User: The target is phosphoenolpyruvate--glycerone phosphotransferase from Fusobacteriaceae: MIGLIIVSHNRNLGEEIINLTSEMKSYPFKVVNGSGTSGDYYGTEPNIILEAIKEADEGDGAVILCDLGSAVMNAQMSLEFLEPEQQDKIVIADAPIVEGALVAMSANCPGISIGELVEEIEESRSFSKLE
The starting design is an 84-residue minibinder: MPVSVRAVVDFLRRAIASGDEGGLALARWAFKLVGVRAIRLLRRRGPSEEQKRFIRKLEEAIRRIRRPGVTAEEVEEAIEELES

This is the structural model for those sequences.
């Protein structure tokens, strides 16, 4: 199963995004909170994201969803510490974190490729909240 | 029926059964999001006649479930027609 990693600038926000979207989880798979810092301040840390990747990837790779652009930078940095074989199986999806997580929870299934899952997740970029 | 649509249908039914109005509102919104995405992916891939029929059923279900003031009974009816 492909893993899911949530990377928010607030660890509690990351946890609540997971709680909210887990209502639509189709199959058992790893969902890991890679959010926050080791201190009492907002942000993300590459070492926290790296540990989340290692927990989430059961051999089929993982998808990372970030809340803000600096979280993307730290996620990219964390990938540099992975073995090349694992690094190729980790994808940072370009999607809104809540809608993207909802799609990831509901669409992930046995046998889906990471390319297919990322395509589904990234469709959420075009969802209108007003229609 | 796509896996993602089934997951949201299961959530809709749980919210109806428990009387959770907030959960039902969330599930109705999620159904639109997941349903519209499923339709777009199917259309992009050149749907079969059977898939075109499913698309029409799913579009109708989305319209019925999103209707302001929709009752839990009406939501269940829309799901049943989608599954028929």
């Amino acid at each position: 199963m492909i893993g899911l990693i949530i990377v928010s600038h607030n660890r509690n926000l990351g946890e609540e995004i997971i709680n909210l979207t887990s209502e639509m989880k189709s199959y058992p798979f790893k969902v890991v909170n890679g959010s926050g810092t080791s201190g009492d301040y907002y942000g993300t840390e590459p070492n926290i994201i790296l540990e989340a990747i290692k927990e989430a990837d059961e051999g089929d790779g993982a998808v990372i969803l970030c809340d803000l652009g600096s979280a993307v930078m730290n996620a990219q940095m964390s990938l540099e510490f992975l073995e090349p074989e694992q690094q190729d199986k980790i994808v940072i999806a370009d999607a809104p974190i809540v809608e993207g997580a909802l799609v990831a929870m509901s669409a992930n299934c046995p046998g889906i490729s990471i390319g297919e899952l990322v395509e589904e997740i990234e469709e959420s970029r075009s969802f209108s909240k007003l229609e | 029926m796509p896996v993602s649509v089934r997951a949201v249908v299961d959530f809709l039914r749980r919210a109806i059964a428990s009387g959770d109005e907030g959960g039902l509102a969330l599930a109705r919104w999620a159904f639109k999001l997941v349903g519209v995405r499923a339709i777009r992916l199917l259309r992009r891939r050149g749907p079969s006649e059977e898939q075109k029929r499913f698309i029409r059923k799913l579009e109708e279900a989305i319209r019925r479930i999103r209707r302001p003031g929709v009752t839990a009974e009406e939501v269940e009816e829309a799901i049943e027609e989608l599954e028929s």
Where do they meet?

Reply: Mainly the binder's first two helices cover a hydrophobic patch formed by target Leu20, Met24, Leu102, Val103 and Phe127, bordered by acidic target Glu23, Glu99, Glu119, Glu120 and Glu123. All structures and outcomes here are computed, not measured. Residues belong to the binder unless marked as the target's, and each step is compared with the baseline, the best design so far.

User: Would Val8Ala strengthen the binder's grip?

Reply: No, predicted binding stays roughly where it was. Alanine in helix 1 still touches target Met24, which Val34 now reaches too, so valine's extra bulk seems dispensable. The baseline stays.

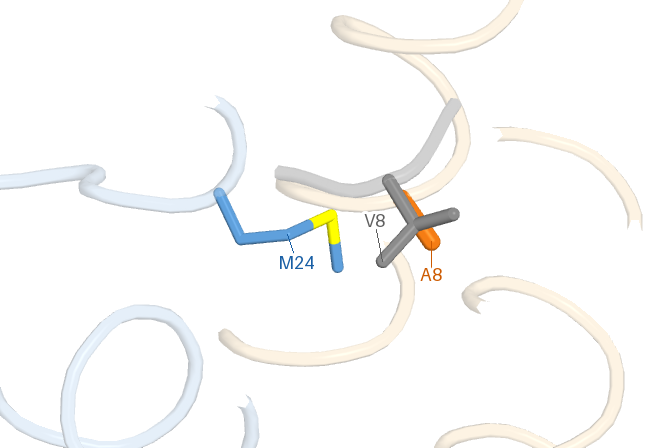
Val8Ala beside target Met24, with the old side chain gray, the new one orange and target residues blue. Each close-up shows one of several predicted models, with close polar atoms joined by dashes; the text goes by what most predictions agree on, which may be fewer bonds.

User: How does Gly23Arg+Trp29Tyr stack up against the baseline?

Reply: Ahead in predicted binding, so both replacements carry forward. In helix 2, Arg23 forms a salt bridge with target Glu23, where glycine had no steady contact. Trp29 lay against target Glu99 and Leu102; tyrosine hydrogen-bonds to that glutamate and touches target Phe127. Either replacement could supply the gain.

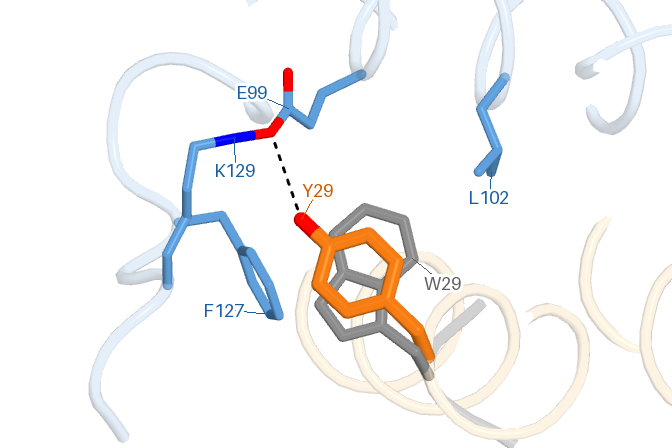
Trp29Tyr with target Glu99, Leu102, Phe127 and Lys129.

User: Would you expect Ser4Lys+Leu41Arg to help the binder engage?

Reply: No, it is expected to hinder engagement and is dropped. Ser4 sat against target Ser106 and Ala107, and Leu41 against target Glu120. Lysine may crowd serine's spot, but the variant cannot be placed reliably.

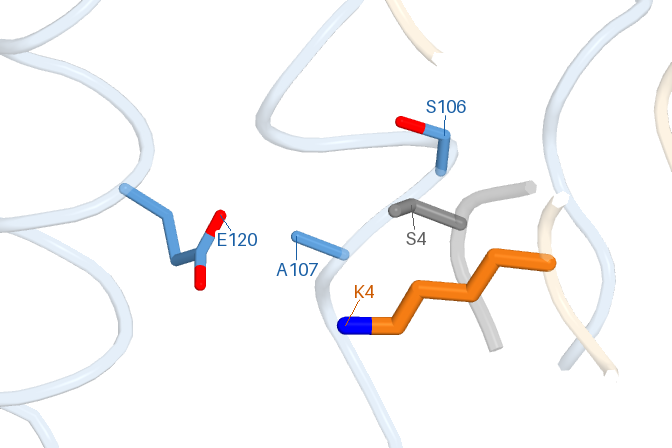
Ser4Lys with target Ser106, Ala107 and Glu120.

User: Claim: Arg14Glu and the baseline bind about equally. True or false?

Reply: False; the variant is predicted to bind worse, so Arg14 stays. Arginine formed a salt bridge with target Glu23 and hydrogen-bonded to its backbone. The new arrangement is uncertain, but glutamate would probably repel that partner.

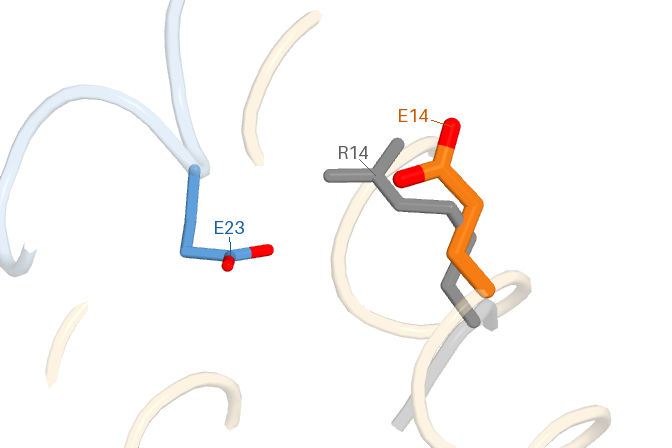
Arg14Glu with target Glu23.

User: Tell me plainly whether Val34Leu+Arg44Lys helps or harms binding.

Reply: Neither, really, in the predictions, so the baseline holds. Valine grazed target Leu102 and Ser106, while leucine settles against target Leu102 and Val103. Lys44 preserves the salt bridges to target Glu119 and Glu123. However, Tyr29 loses its hydrogen bond and Leu33 some packing, perhaps offsetting the added contact.

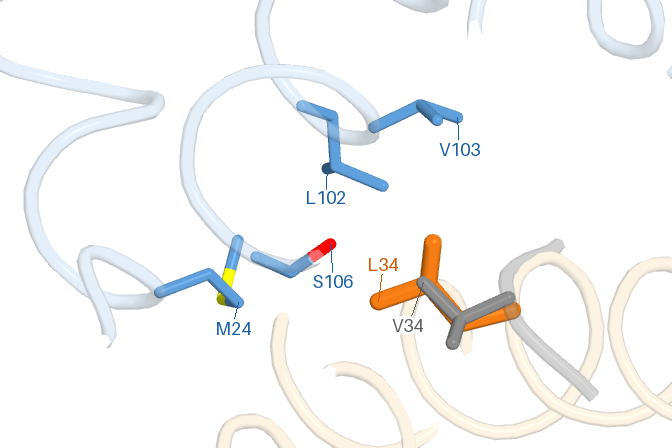
Val34Leu with target Met24, Leu102, Val103 and Ser106.

User: Would Leu41Arg alone strengthen the grip?

Reply: No, computed binding hardly moves, and leucine stays. Arginine keeps the contact with target Glu120 and adds a salt bridge to it, while Arg37 loses target Val103. This points toward Ser4Lys as the likelier problem in the earlier pair.

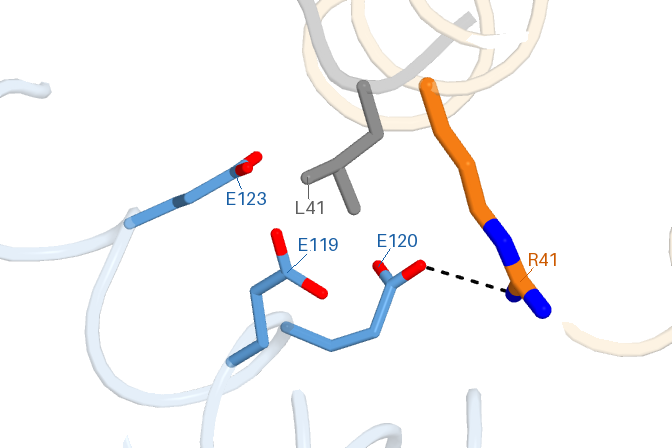
Leu41Arg with target Glu119, Glu120 and Glu123.

User: How does Phe11Trp+Arg14Phe compare with the baseline?

Reply: Far behind in predicted binding, and it is set aside. Phe11 rested on target Glu23 and Met24. Tryptophan may be too bulky there, and Phe14 cannot reproduce arginine's polar bonds, though no dependable structure separates these explanations.

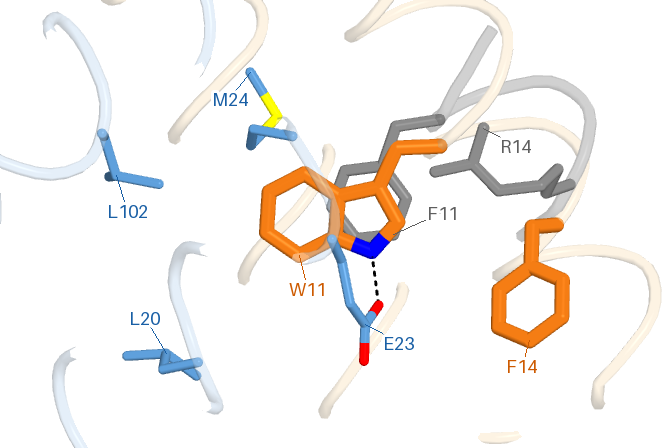
Phe11Trp+Arg14Phe with target Leu20, Glu23, Met24 and Leu102.

User: Would you expect Arg40Tyr+Arg44Gly to help?

Reply: No, it is predicted to hinder engagement, so both arginines remain. Arg40 hydrogen-bonded to target Ser126, and Arg44 paired with target Glu119 and Glu123. The new contacts are unclear; losing positive charge may hurt, and glycine may loosen the helix.

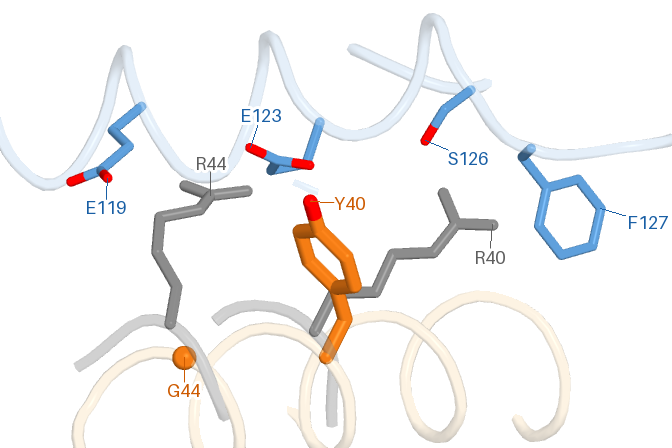
Arg40Tyr+Arg44Gly with target Glu119, Glu123, Ser126 and Phe127.

User: Claim: Phe11Met+Tyr29Asp binds about as well as the baseline. True or false?

Reply: False; modelled binding is far worse, and neither is kept. The pair removes the rings lying against target Met24 and Phe127, and aspartate could put negative charge near target Glu99. These are plausible causes only, since the binder's placement is unresolved.

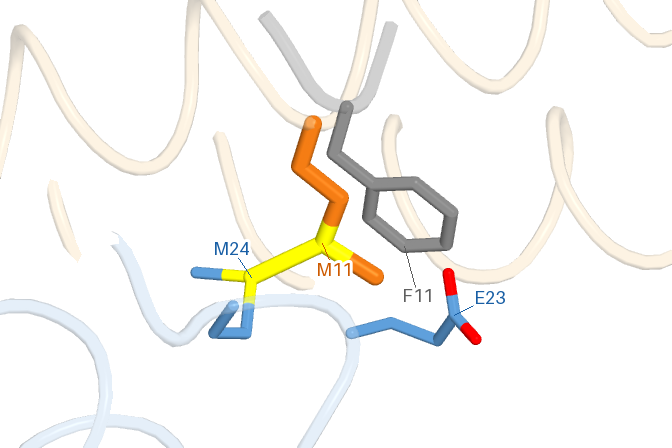
Phe11Met with target Glu23 and Met24.

User: Tell me plainly whether Leu26Glu helps or harms.

Reply: It harms predicted binding, so leucine stays. Leu26 made a hydrophobic contact with target Leu20, which a charged carboxylate probably suits poorly. No trustworthy pose emerges for the variant.

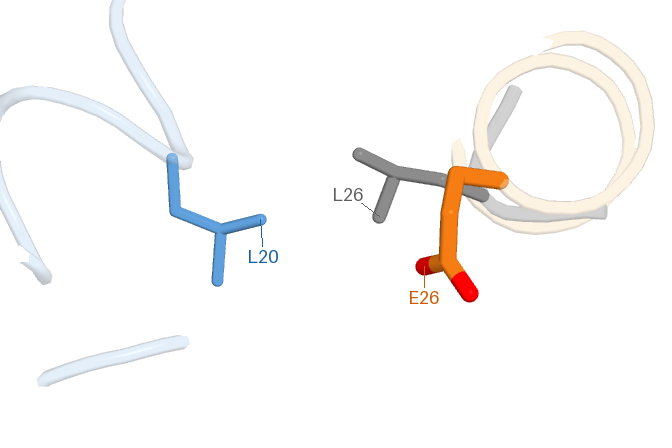
Leu26Glu with target Leu20.

User: Would Arg37Met strengthen the grip?

Reply: Yes, predicted binding strengthens greatly, making this the baseline. In helix 2, arginine lay against target Val103, Glu120 and Glu123, forming a salt bridge with target Glu120. Methionine touches target Glu123 and Phe127, and Tyr29 gains target Leu102. A flexible nonpolar chain apparently suits this spot better, even though Arg14 also loses its salt bridge and Ala30 its contact with target Leu102.

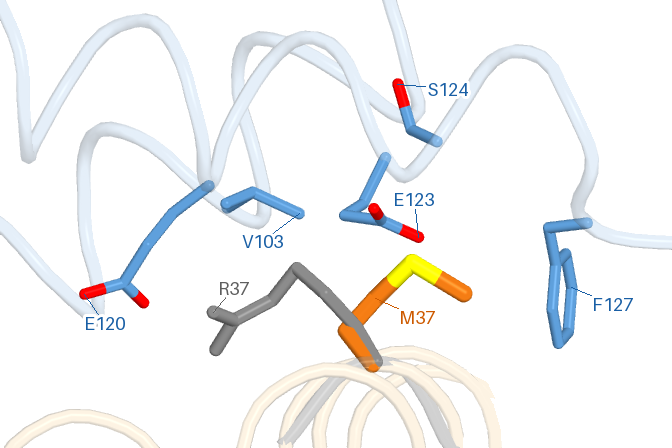
Arg37Met with target Val103, Glu120, Glu123 and Phe127.

User: How does Arg14Lys+Arg44Val stack up?

Reply: Behind the baseline in the predictions, so it is dropped. Neither new residue holds a steady contact: the hydrogen bond to target Glu23's backbone disappears, as do the salt bridges to target Glu119 and Glu123. Either loss could matter.

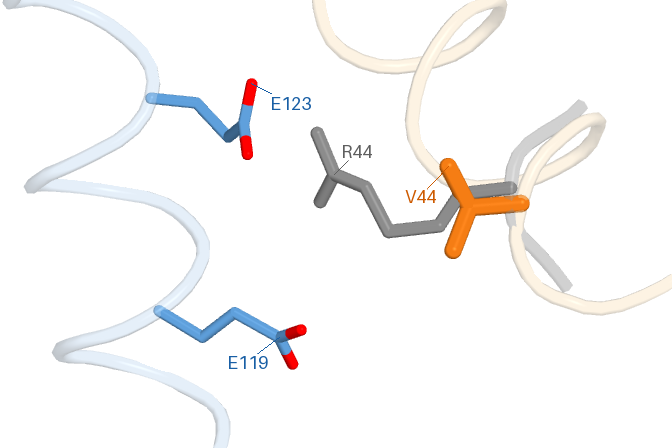
Arg44Val with target Glu119 and Glu123.

User: Would you expect Leu33Phe+Val34Ile to help?

Reply: No, modelled engagement seems unaffected, and the baseline stands. Phe33 keeps leucine's contacts with target Glu99, Leu102, Val103 and Phe127 and adds target Ser124. Ile34 reaches target Val103, whereas valine only brushed target Ser106. Meanwhile, Tyr29 loses its hydrogen bond and its contact with target Leu102, possibly cancelling any benefit.

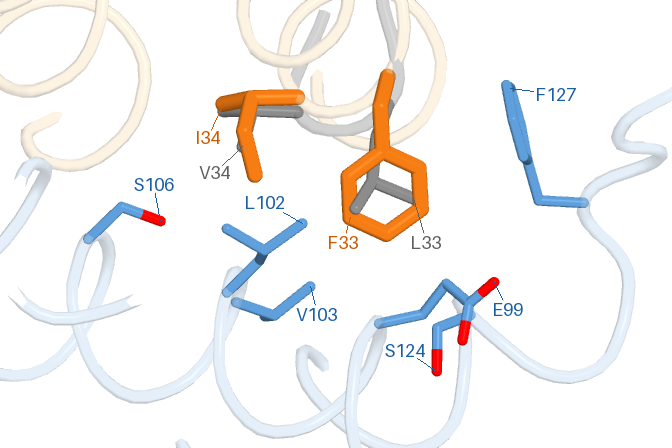
Leu33Phe+Val34Ile with target Glu99, Leu102, Val103, Ser124 and Phe127.

User: Claim: Val8Ala+Arg23Lys and the baseline bind about equally. True or false?

Reply: False; the variant is predicted to bind far better and becomes the baseline. Ala8 retains target Met24, and Lys23 the salt bridge to target Glu23. Arg14 regains its own bridge to that glutamate, and Val34 reaches target Met24. Val8Ala was neutral earlier, which hints at lysine or the combination, but the background has changed since.

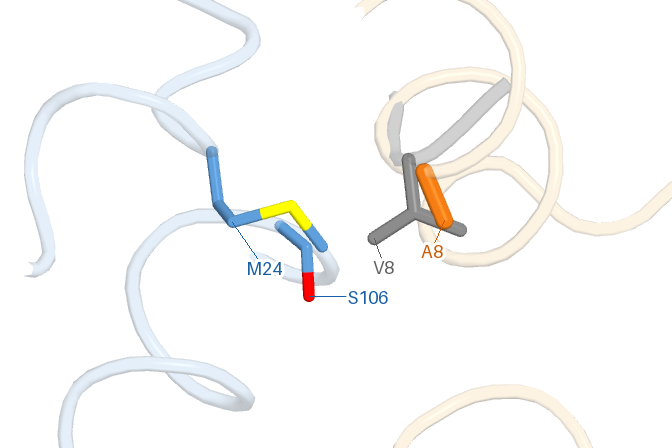
Val8Ala with target Met24 and Ser106.

User: Tell me plainly whether Leu33Tyr+Arg40Met helps or harms.

Reply: It greatly harms predicted binding and is discarded. Tyr33 adds target Ser124 to leucine's contacts, but Tyr29 loses its hydrogen bond and its packing against target Leu102 and Phe127, suggesting crowding. Met40 also trades the hydrogen bond to target Ser126 for contact with target Glu123, so the cost may be shared.

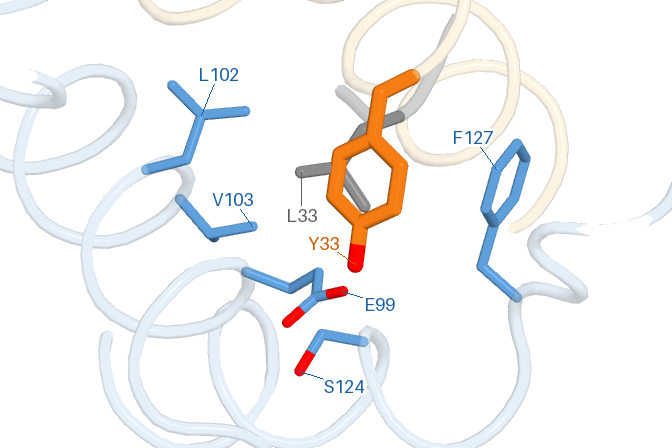
Leu33Tyr with target Glu99, Leu102, Ser124 and Phe127.

User: Would Ala7Ile+Ala8Arg strengthen the grip?

Reply: No, the modelled grip weakens sharply, so both alanines stay. The binder shifts: position 7 leaves target Ser106, and position 8 leaves target Met24 for target Ser26 and Tyr27. Despite new hydrogen bonds, Val3 and Ser4 lose their contacts. Helix 1 may need small side chains here to sit close.

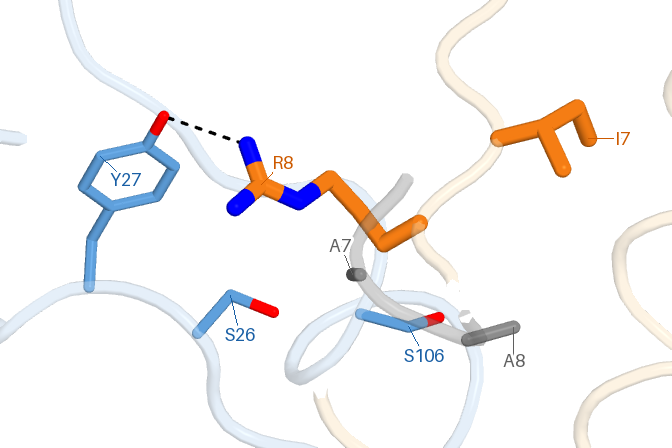
Ala7Ile+Ala8Arg with target Ser26, Tyr27 and Ser106, the old binder laid onto the new pose.

User: How does Leu33Asp+Met37Asn compare with the baseline?

Reply: Far behind in computed binding, and it is not kept. Of leucine's partners, Asp33 retains only target Phe127. Asn37 also touches that ring and bonds to target Glu120's backbone, but gives up target Glu123 and Ser124. Tyr29 loses contacts too. Short polar groups seem ill-suited to this largely hydrophobic patch.

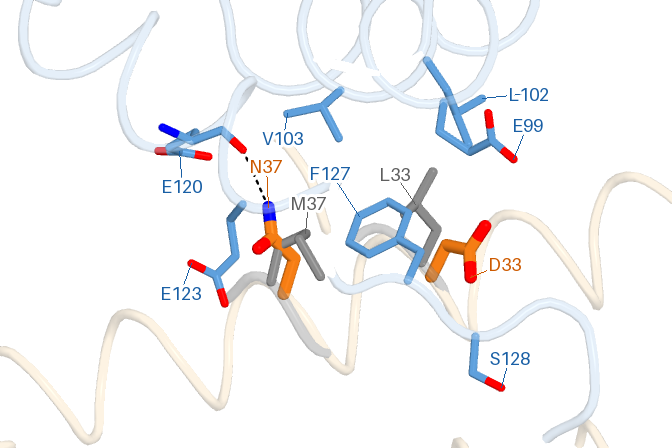
Leu33Asp+Met37Asn with target Glu99, Leu102, Val103, Glu120 and Phe127.

User: Would you expect Leu33Ile+Arg45Phe to help?

Reply: No, it is expected to hinder engagement severely, leaving the baseline unchanged. Ile33 keeps only target Phe127, perhaps because branching nearer the backbone alters its reach. Phe45 merely grazes target Glu119, with which arginine formed a salt bridge.

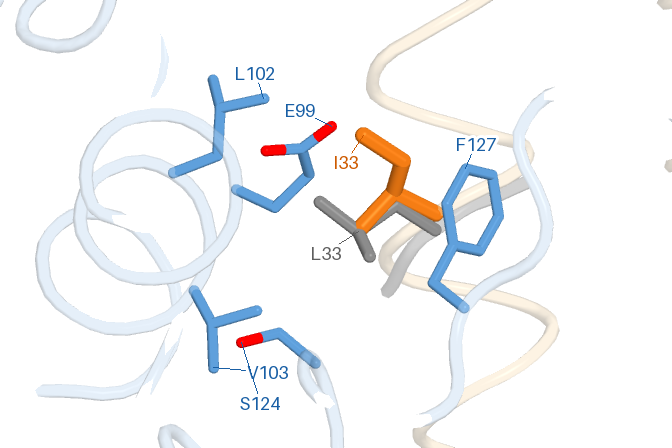
Leu33Ile with target Glu99, Leu102, Val103 and Phe127.

User: Claim: Leu26Phe+Leu33Ile and the baseline bind about equally. True or false?

Reply: False; predicted binding is worse, so both leucines stay. Phe26 keeps target Leu20 and adds target Leu102, but Ile33 again holds only target Phe127, and Tyr29 loses its hydrogen bond. The repeated loss of packing casts suspicion on isoleucine, though no step isolates it.

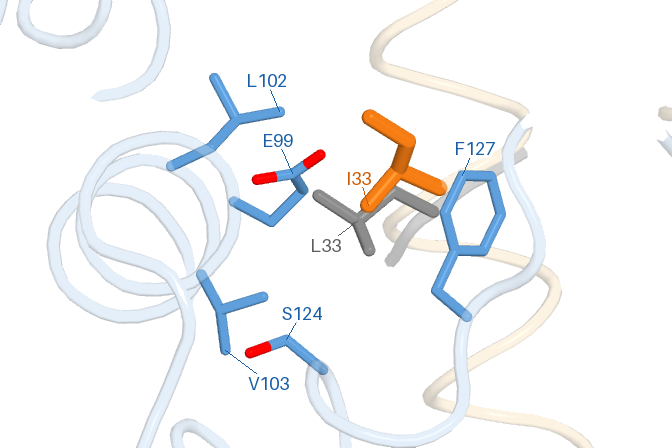
Leu33Ile amid target Glu99, Leu102, Val103, Ser124 and Phe127.

User: Which design comes out best overall?

Reply: The one carrying Val8Ala+Gly23Lys+Trp29Tyr+Arg37Met, with a confidently modelled interface and far better predicted binding than the start: MPVSVRAAVDFLRRAIASGDEGKLALARYAFKLVGVMAIRLLRRRGPSEEQKRFIRKLEEAIRRIRRPGVTAEEVEEAIEELES

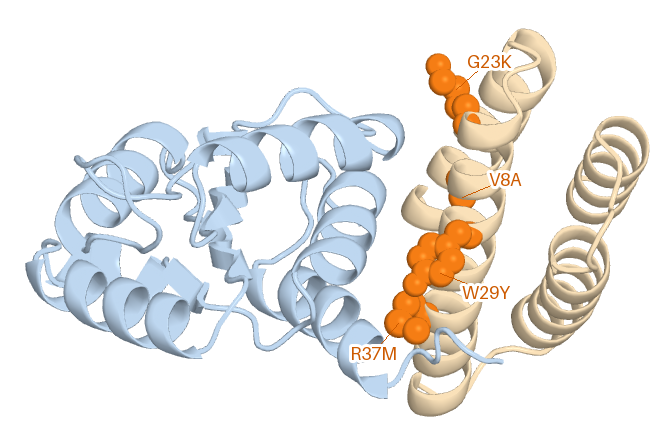
The whole final complex, target pale blue and binder pale orange, with side chains that differ from the start as orange spheres.

User: What does this target want from a binder?

Reply: The predictions favor a well-fitted, mostly nonpolar face on helix 2: Leu26 against target Leu20, and Tyr29, Leu33 and Met37 around target Phe127, with the tyrosine bonding to target Glu99. Methionine at 37 is the clearest individual gain. On helix 1, they favor small residues at 4, 7 and 8, and Phe11 against target Met24. At the rim, they favor positive charge: Arg14 and Lys23 by target Glu23, and arginines at 40, 44 and 45 toward target Ser126, Glu123 and Glu119.

They disfavor acids at 14 and 26 and, on evidence from paired replacements only, aspartate at 29 or 33, tyrosine or isoleucine at 33, and bulk early in helix 1. Extra contacts seem to offer little when they cost a neighbor its own.